Designing a minibinder against a Lysinibacillus ATPase

The target is an ATPase of the T2SS/T4P/T4SS family from Lysinibacillus, and the sequence used here may be a single domain of it. The site combines a small beta sheet with neighboring helices. The starting binder has 69 residues, forming three helices and a short strand.

Target sequence: MQNFETVVEQKCEQLLLKAYNFGASDILLVPESVHYRIYFRKYDRLLHAGELPHDLAERMISFYKFLAALDISERRKPHLYN

Starting binder sequence: MPTAEERAEELYRRLKRAAARALRESGGDVREAYRRLLEASDTDALALIWYLERARRRGDPEAFERFVR

Structure prediction before any mutation:
Amino acid sequence: MQNFETVVEQKCEQLLLKAYNFGASDILLVPESVHYRIYFRKYDRLLHAGELPHDLAERMISFYKFLAALDISERRKPHLYN
Amino acid sequence: MPTAEERAEELYRRLKRAAARALRESGGDVREAYRRLLEASDTDALALIWYLERARRRGDPEAFERFVR
């Protein structure tokens, strides 16, 4: 596999699976001077869950925003099943 | 001096305030509010991105409203 975009997509899926398995209600990626910090929200607290290089994190954020926009659009499709 | 966790909590609170404002400006339309929020913030939308991915996997349409509360 040749491309950086495939790595970004895999990292996005891995992060979502990790958060899901942890039982997190939310993920927050917080920019800091040398990296982004990952937080999972659980029990009304943010819990530190790791770090990401700046470039990777920004591309992951863009990919998640793209997926979110698709999800909103997909919900407009007619109900084909009860 | 604020810890990294305290800074993250402040950013999270800012996201919740922005989401509440977006909902008010959208007249209670959750989907429109979410679109406004995504356009307004790169970092603050990430909690909502998880909410949408989780909702997609579980069919949980109320996740945004819970986040705003």

At the start, binder helix 1 lies across the target's sheet, over Leu28, Val30, Tyr39 and Arg41. The binder's strand runs beside target Ile27 and Leu29, and helix 2 meets target Lys65, Ala68 and Ile72. All structures and binding effects described here are computed predictions, and none has been measured. Each trial mutates the best design so far, called the incumbent. Mutated residues always belong to the binder, and target residues are marked as such.

1. Glu9 to Thr is combined with Phe67 to Val. Glu9, in helix 1, forms a salt bridge with target Arg41 and rests on target Leu46, while Phe67, in helix 3, grazes target Asp26. The variant is expected to be a much weaker binder, so the starting design stays. No reliable pose emerges. Losing the salt bridge is a plausible cause, since threonine is short and uncharged, but the two mutations cannot be separated.

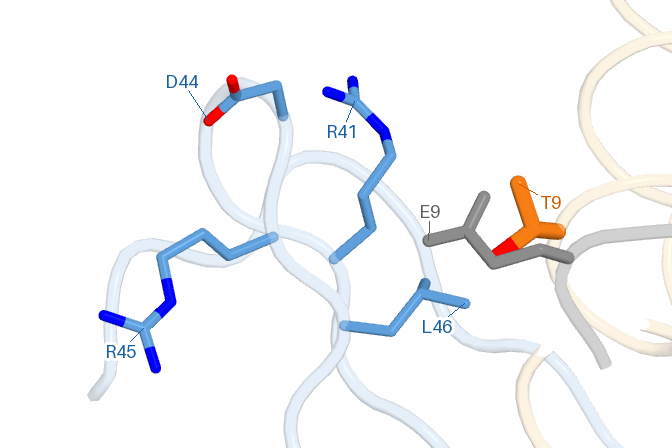
Glu9 to Thr beside target Arg41, Asp44, Arg45 and Leu46, with the old side chain gray, the new one orange and target residues blue. Dashes in these pictures mark polar contacts in a single prediction; only those that persist from model to model count as bonds in the text.

2. Ala47 to Pro alters a strand residue whose backbone hydrogen-bonds to that of target Ile27. Predicted binding is essentially unchanged, and the mutation is not kept. Proline, which has no amide hydrogen, gives up that bond and leans on target Leu28, while binder Arg57 gains a salt bridge with target Glu13. The gains may roughly offset the loss.

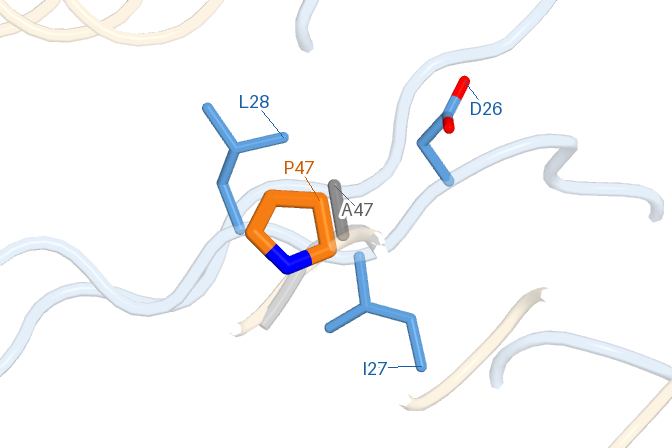
Ala47 to Pro, with target Asp26, Ile27 and Leu28.

3. Glu5 to Arg reverses a charge in helix 1, at a residue that only brushes target Tyr39. This is predicted to diminish binding sharply, and the incumbent stands. The complex cannot be modelled with confidence, and so light a contact does not explain the drop. One possibility is repulsion, because this face of the target already carries Arg37, Arg41 and Arg45.

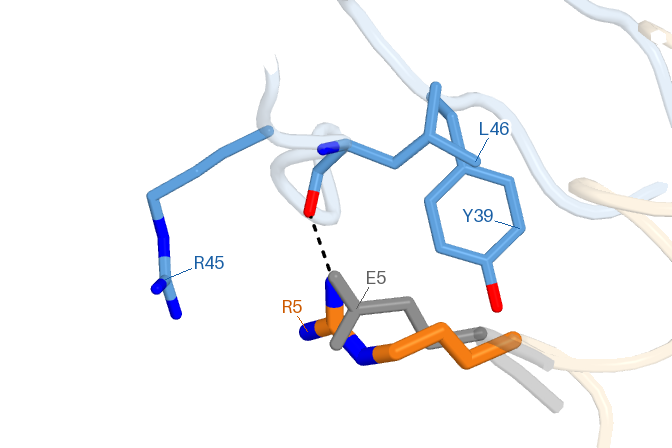
Glu5 to Arg, with target Tyr39, Arg45 and Leu46.

4. This trial pairs Leu46 to Phe with Asp60 to Leu. Binder Leu46, in the strand, lies against target Leu29, and Asp60, in helix 3, has no lasting target contact. The pair is predicted to boost binding, and both mutations enter the incumbent. Phe46 makes a backbone hydrogen bond with target Leu29 and reaches target Ile61, Tyr64 and Lys65, while Leu60 skims target Ile72. Binder Arg31 is no longer near the like charge of target Arg75, and binder Leu38 leaves target Lys65. The larger ring probably fills the space between sheet and helix better, although neither mutation is tested alone.

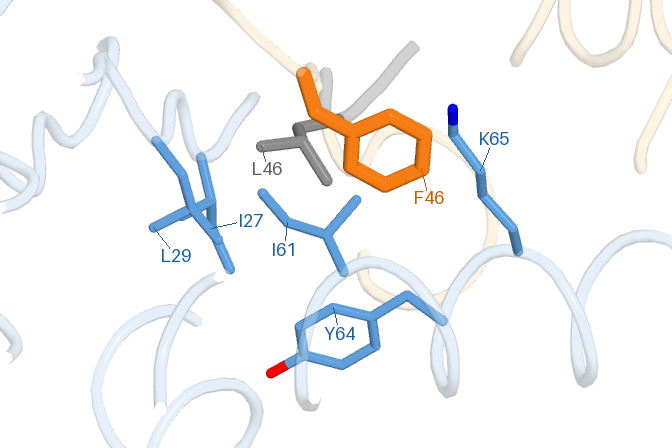
Binder Leu46 to Phe, with target Ile27, Leu29, Ile61, Tyr64 and Lys65.

5. The mutations are Tyr12 to Arg and Ser41 to Leu. Tyr12, in helix 1, hydrogen-bonds to target Asp26 and nestles among target Leu28, Arg41 and Leu46. Ser41, in a loop, just reaches target Lys65. A far weaker binder is expected, and both are dropped. There is no trustworthy pose to inspect, but arginine may be a poor substitute for a ring lying between leucines and a positive charge.

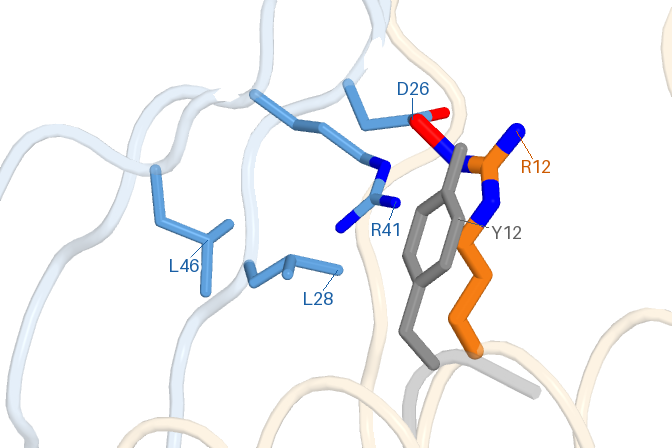
Tyr12 to Arg, with target Asp26, Leu28, Arg41 and Leu46.

6. Two loop residues change, Asp44 to Phe and Trp50 to Ala. In the incumbent, binder Asp44 touches target Pro31, and Trp50 lies against target Asp71 and hydrogen-bonds to it. The variant is expected to be a weaker binder and is set aside. Phe44 finds target Leu29 and Ile61, but Ala50 holds no steady contact. The new hydrophobic packing may not repay the removal of the large indole ring.

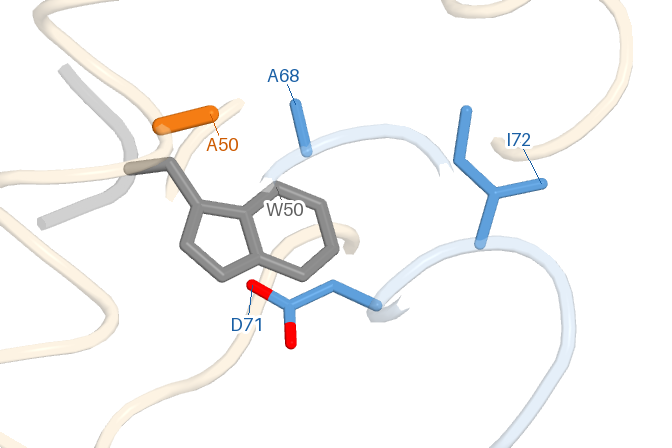
Trp50 to Ala, with target Ala68, Asp71 and Ile72.

7. Ala4 to Pro changes a residue at the start of helix 1 that sits against target Arg37. Binding is predicted to stay about level, so the incumbent keeps alanine. Pro4 preserves the contact and adds a backbone hydrogen bond to target Tyr39. Proline is usually comfortable in the first turn of a helix, which probably explains the tolerance.

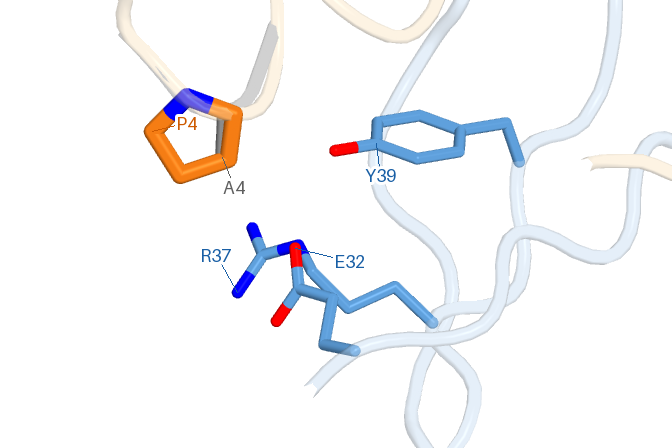
Ala4 to Pro, with target Glu32, Arg37 and Tyr39.

8. Trp50 to Arg comes with Arg54 to Ala in the same loop. Trp50 is hydrogen-bonded to target Asp71, whereas Arg54 has no regular partner on the target. Together they are predicted to diminish binding, and neither is retained. The binder shifts, with Arg50 settling against target Ser25 and Ala54 staying clear. Arginine forms no salt bridge with the nearby aspartates, so its charge may bring little to replace the ring's packing.

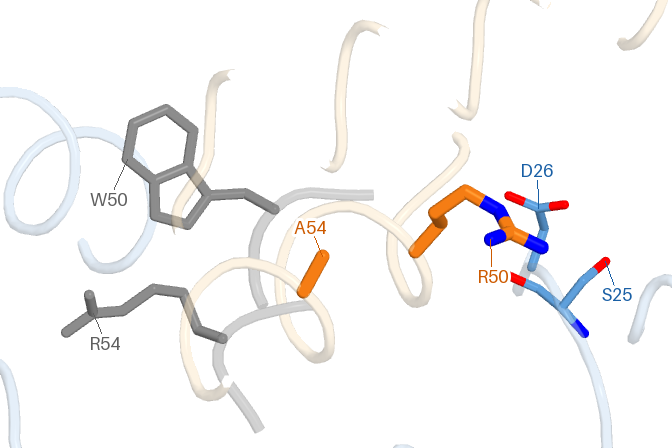
Trp50 to Arg and Arg54 to Ala, with target Ser25 and Asp26 and the old binder laid onto the new pose.

9. Four mutations arrive together: Glu5 to Pro, Ala8 to Gly, Tyr12 to Phe and Trp50 to Tyr. In the incumbent, Glu5 forms a salt bridge with target Arg37, Ala8 rests on target Tyr39, and Tyr12 and Trp50 hydrogen-bond to target Asp26 and Asp71, respectively. The result is expected to be a much weaker binder and is discarded. Its placement on the target is uncertain. Helix 1 loses a charge and a hydroxyl while gaining a flexible glycine, and any of these could contribute, as could the loop mutation.

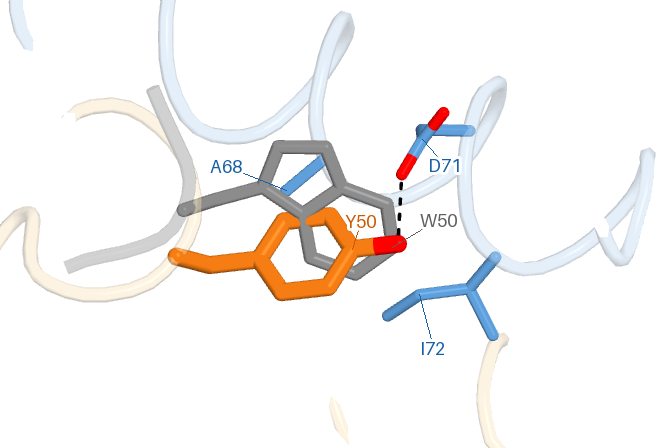
Trp50 to Tyr, with target Ala68, Asp71 and Ile72.

10. Glu9 to Gln is tried with Ala45 to Tyr. Glu9 pairs with target Arg41 and hydrogen-bonds to the backbone of target Leu46, and loop residue Ala45 touches target Leu28. The combination is predicted to diminish binding, leaving the incumbent in place. Gln9 still touches target Leu46 but loses the polar interactions, and Tyr45 only grazes target Leu29. Binder Tyr12 gains a hydrogen bond to target Arg41, but binder Glu5 and Phe46 lose their links to target Arg37 and Tyr64. Since glutamine is close to glutamate in shape, the charge may be what matters, though Tyr45 could share the blame.

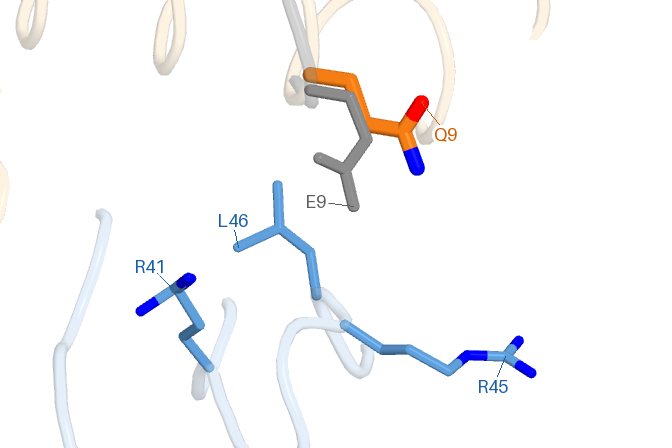
Glu9 to Gln, with target Arg41, Arg45 and Leu46.

11. This trial makes Tyr12 to Asn and Leu60 to Phe. Tyr12 spans target Asp26, Leu28, Arg41 and Leu46, and Leu60 lightly touches target Ile72. Predicted binding falls steeply, and neither mutation is kept. In a shifted pose, Asn12 reaches only the leucines, while Phe60 meets target Leu16, Leu17 and Tyr20. Binder Glu9 loses its salt bridge and hydrogen bond, and binder Lys16 pairs with target Asp44 but approaches the like charge of target Arg41. Asparagine is probably too short to hold helix 1 as tyrosine does.

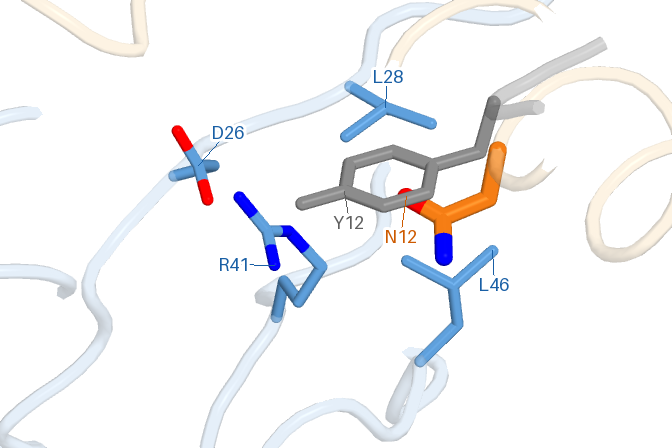
Tyr12 to Asn, with target Asp26, Leu28, Arg41 and Leu46.

12. Glu5 to Gln accompanies Leu38 to Glu. Glu5 has its salt bridge to target Arg37, and Leu38, in helix 2, contacts target Ala68. Little change in binding is predicted, and the incumbent stays. Gln5 hydrogen-bonds to the backbone of target Leu46, and Glu38 lies along target Lys65. Binder Arg31 picks up target Ile72, and binder Trp50 picks up target Leu67 and Ala68. Alongside trial 3, this suggests that position 5 can lose its negative charge more easily than it can take a positive one.

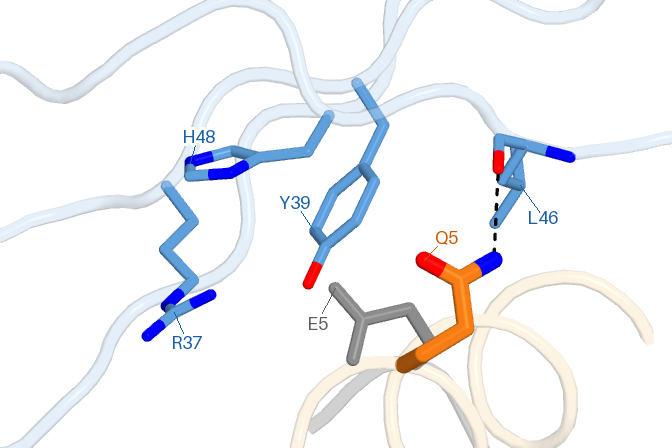
Glu5 to Gln, with target Arg37, Tyr39, Leu46 and His48.

13. Tyr12 to Gly and Trp50 to Leu replace the aromatic residues that hydrogen-bond to target Asp26 and Asp71, respectively. This variant is expected to be a far weaker binder and goes no further. It yields no dependable pose. The drop resembles those of the earlier variants lacking Tyr12, so it says little about leucine at position 50.

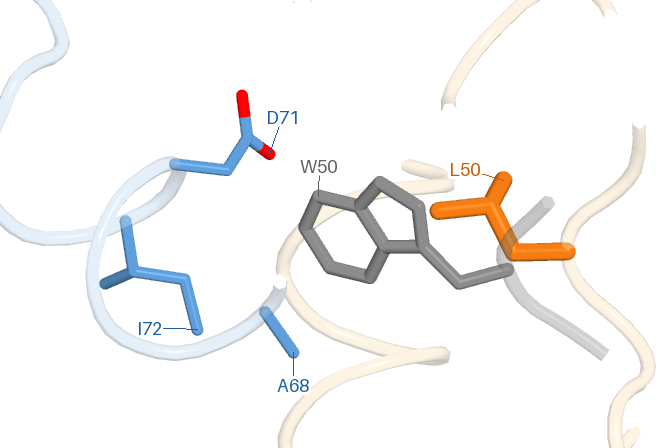
Trp50 to Leu, with target Ala68, Asp71 and Ile72.

14. Ala47 to Ile is paired with Tyr51 to Pro. Ala47 now only brushes target Ile27 and Leu28, while loop residue Tyr51 contacts target Leu16 and Leu67 and hydrogen-bonds to the backbone of target Ala68. The variant is expected to be a stronger binder and becomes the incumbent. Ile47 sits against target Leu28, but Pro51 has no steady contact, and binder Tyr12 and Phe67 lose touch with target Leu28 and Asp26, respectively. The contacts alone do not explain the gain. Beta-branched isoleucine may favor the strand, and proline may stiffen the loop.

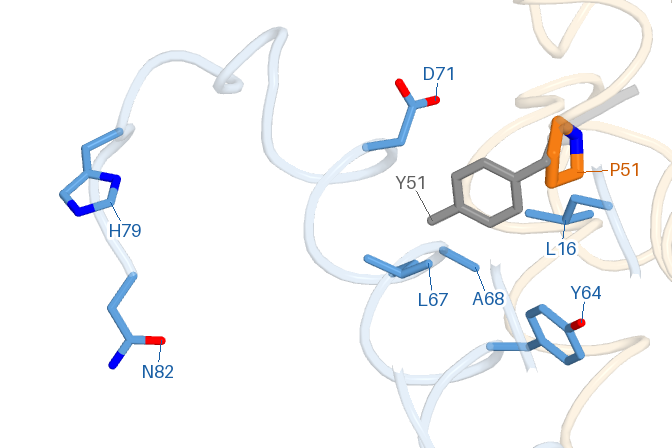
Tyr51 to Pro, with target residues including Leu16, Tyr64, Leu67 and Ala68.

15. The mutations are Ala4 to Pro, Leu11 to Ile, Trp50 to Leu and Glu65 to Leu. In helix 1, Ala4 touches target Arg37 and Leu11 touches target Val30. Trp50 by now merely skims target Leu67, and Glu65, in helix 3, has no stable contact. The set is predicted to boost binding, and all four are carried forward. Leu50 tucks against target Tyr20 and Ala24 through Ile27, making a backbone hydrogen bond with target Ser25. Pro4 adds its bond to target Tyr39, Ile11 keeps target Val30, and Leu65 stays off the interface. Binder Tyr12 regains target Leu28, and binder Ile47 and Phe67 meet target Asp26. Leu50 seems the likeliest contributor, as it may extend the strand pairing, but its effect is not isolated.

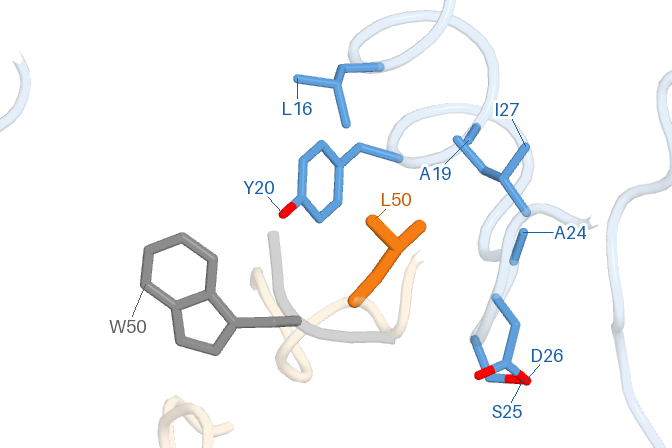
Trp50 to Leu, with target Leu16, Ala19, Tyr20 and Ala24 through Ile27.

16. This trial combines Glu9 to Arg, Tyr12 to Leu, Phe46 to Leu and Ile47 to His. Glu9 and Tyr12 bond to target Arg41 and Asp26, respectively. Phe46 lies among target Leu29, Ile61, Tyr64 and Lys65, and Ile47 covers target Asp26 and Leu28. The mutations are predicted to diminish binding greatly, and all are rejected. The pose moves, and Arg9 trades the salt bridge for a hydrogen bond to the backbone of target Asp44. Leu12 loses target Asp26, and binder Leu46 loses target Lys65 and the backbone bond to target Leu29. His47 keeps the same neighbors. Damage to both helix and strand contacts probably adds up.

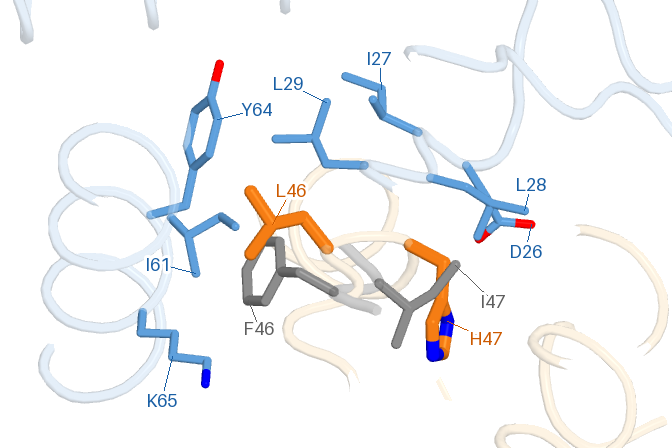
Phe46 to Leu and Ile47 to His, with target Asp26 through Leu29, Ile61, Tyr64 and Lys65.

17. Tyr12 to Gly, on its own, removes the side chain that hydrogen-bonds to target Asp26 and contacts target Leu28, Arg41 and Leu46. A much weaker binder is expected, so tyrosine stays. Gly12 makes only a backbone hydrogen bond to target Arg41, and binder Glu9 loses its salt bridge and hydrogen bond. New salt bridges from binder Lys16 and Arg31 to target Asp44 and Asp71 do not compensate. Here the loss traces to Tyr12 alone, which appears both to grip the sheet and to hold Glu9 in position.

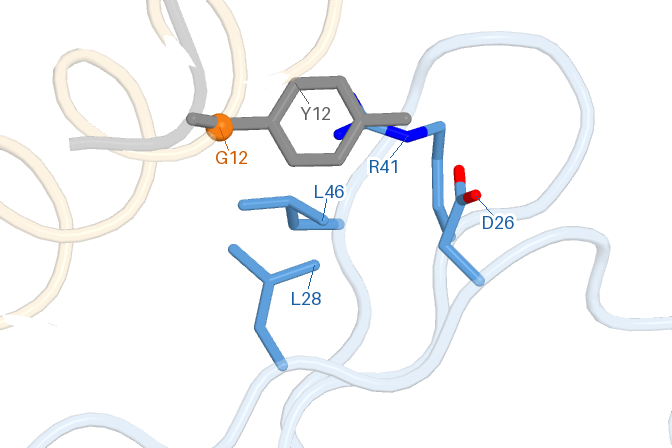
Tyr12 to Gly, with target Asp26, Leu28, Arg41 and Leu46.

18. Ala55 to Gly removes a methyl group from a loop residue with no lasting target contact. The mutation is predicted to boost binding and joins the incumbent. Gly55 has no steady contact either, but binder Ile49 gains a backbone hydrogen bond to target Tyr81, and binder Pro51 settles against target Tyr20 and Tyr81. Binder Tyr12 loses target Leu28. The effect is presumably indirect, with glycine allowing backbone angles that let the loop fit more closely.

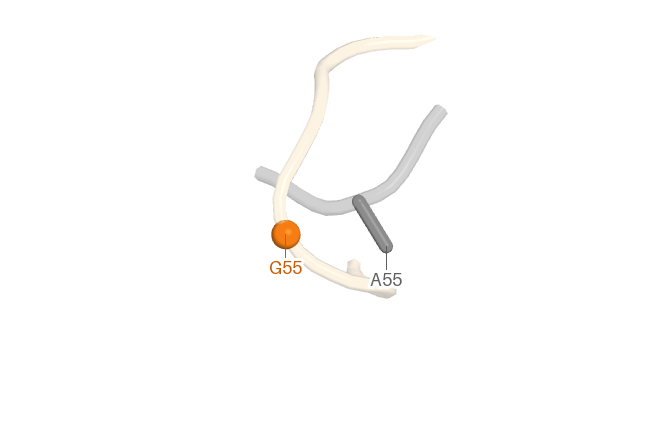
Ala55 to Gly, with no target residue close enough to be drawn.

The best design overall is the one from trial 18, which is expected to be a far stronger binder than the start. It carries Ala4 to Pro, Leu11 to Ile, Leu46 to Phe, Ala47 to Ile, Trp50 to Leu, Tyr51 to Pro, Ala55 to Gly, Asp60 to Leu and Glu65 to Leu.

Final binder sequence: MPTPEERAEEIYRRLKRAAARALRESGGDVREAYRRLLEASDTDAFILILPLERGRRRGLPEAFLRFVR

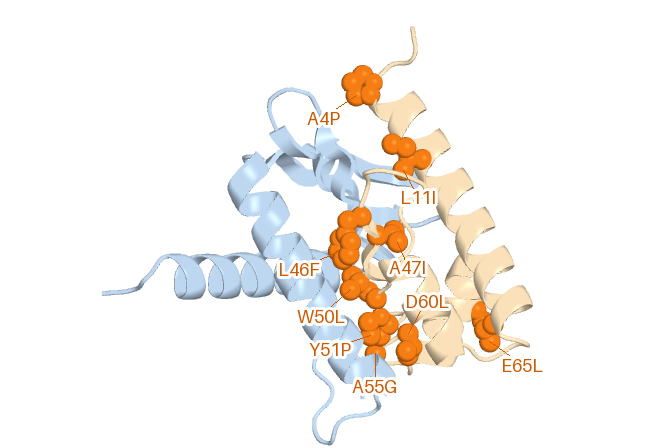
The whole final complex, with the target pale blue, the binder pale orange and side chains that differ from the start as orange spheres.

Against this target, the predictions favor a helix that complements the arginine-rich sheet. Its clearest requirement is tyrosine at binder position 12, with the ring against target Arg41 and Leu46 and a hydrogen bond to target Asp26. Glutamate at position 9, paired with target Arg41, is also favored, although it is never changed alone. Position 5 appears to accept glutamate or glutamine, and position 4 alanine or proline.

The predictions also favor a hydrophobic strand and loop whose backbone pairs with target Leu29, Ile27 and Ser25 through binder Phe46, Leu48 and Leu50. The preferred side chains are an aromatic ring at position 46, a beta-branched residue at 47 and leucine at 50, each introduced together with other mutations. Beyond them, proline at 51 and glycine at 55 go with a loop that reaches target Tyr20 and Tyr81. The changes to avoid are replacing Tyr12 and placing arginine at position 5 and, less certainly, removing the negative charge at position 9 or putting alanine or arginine at position 50.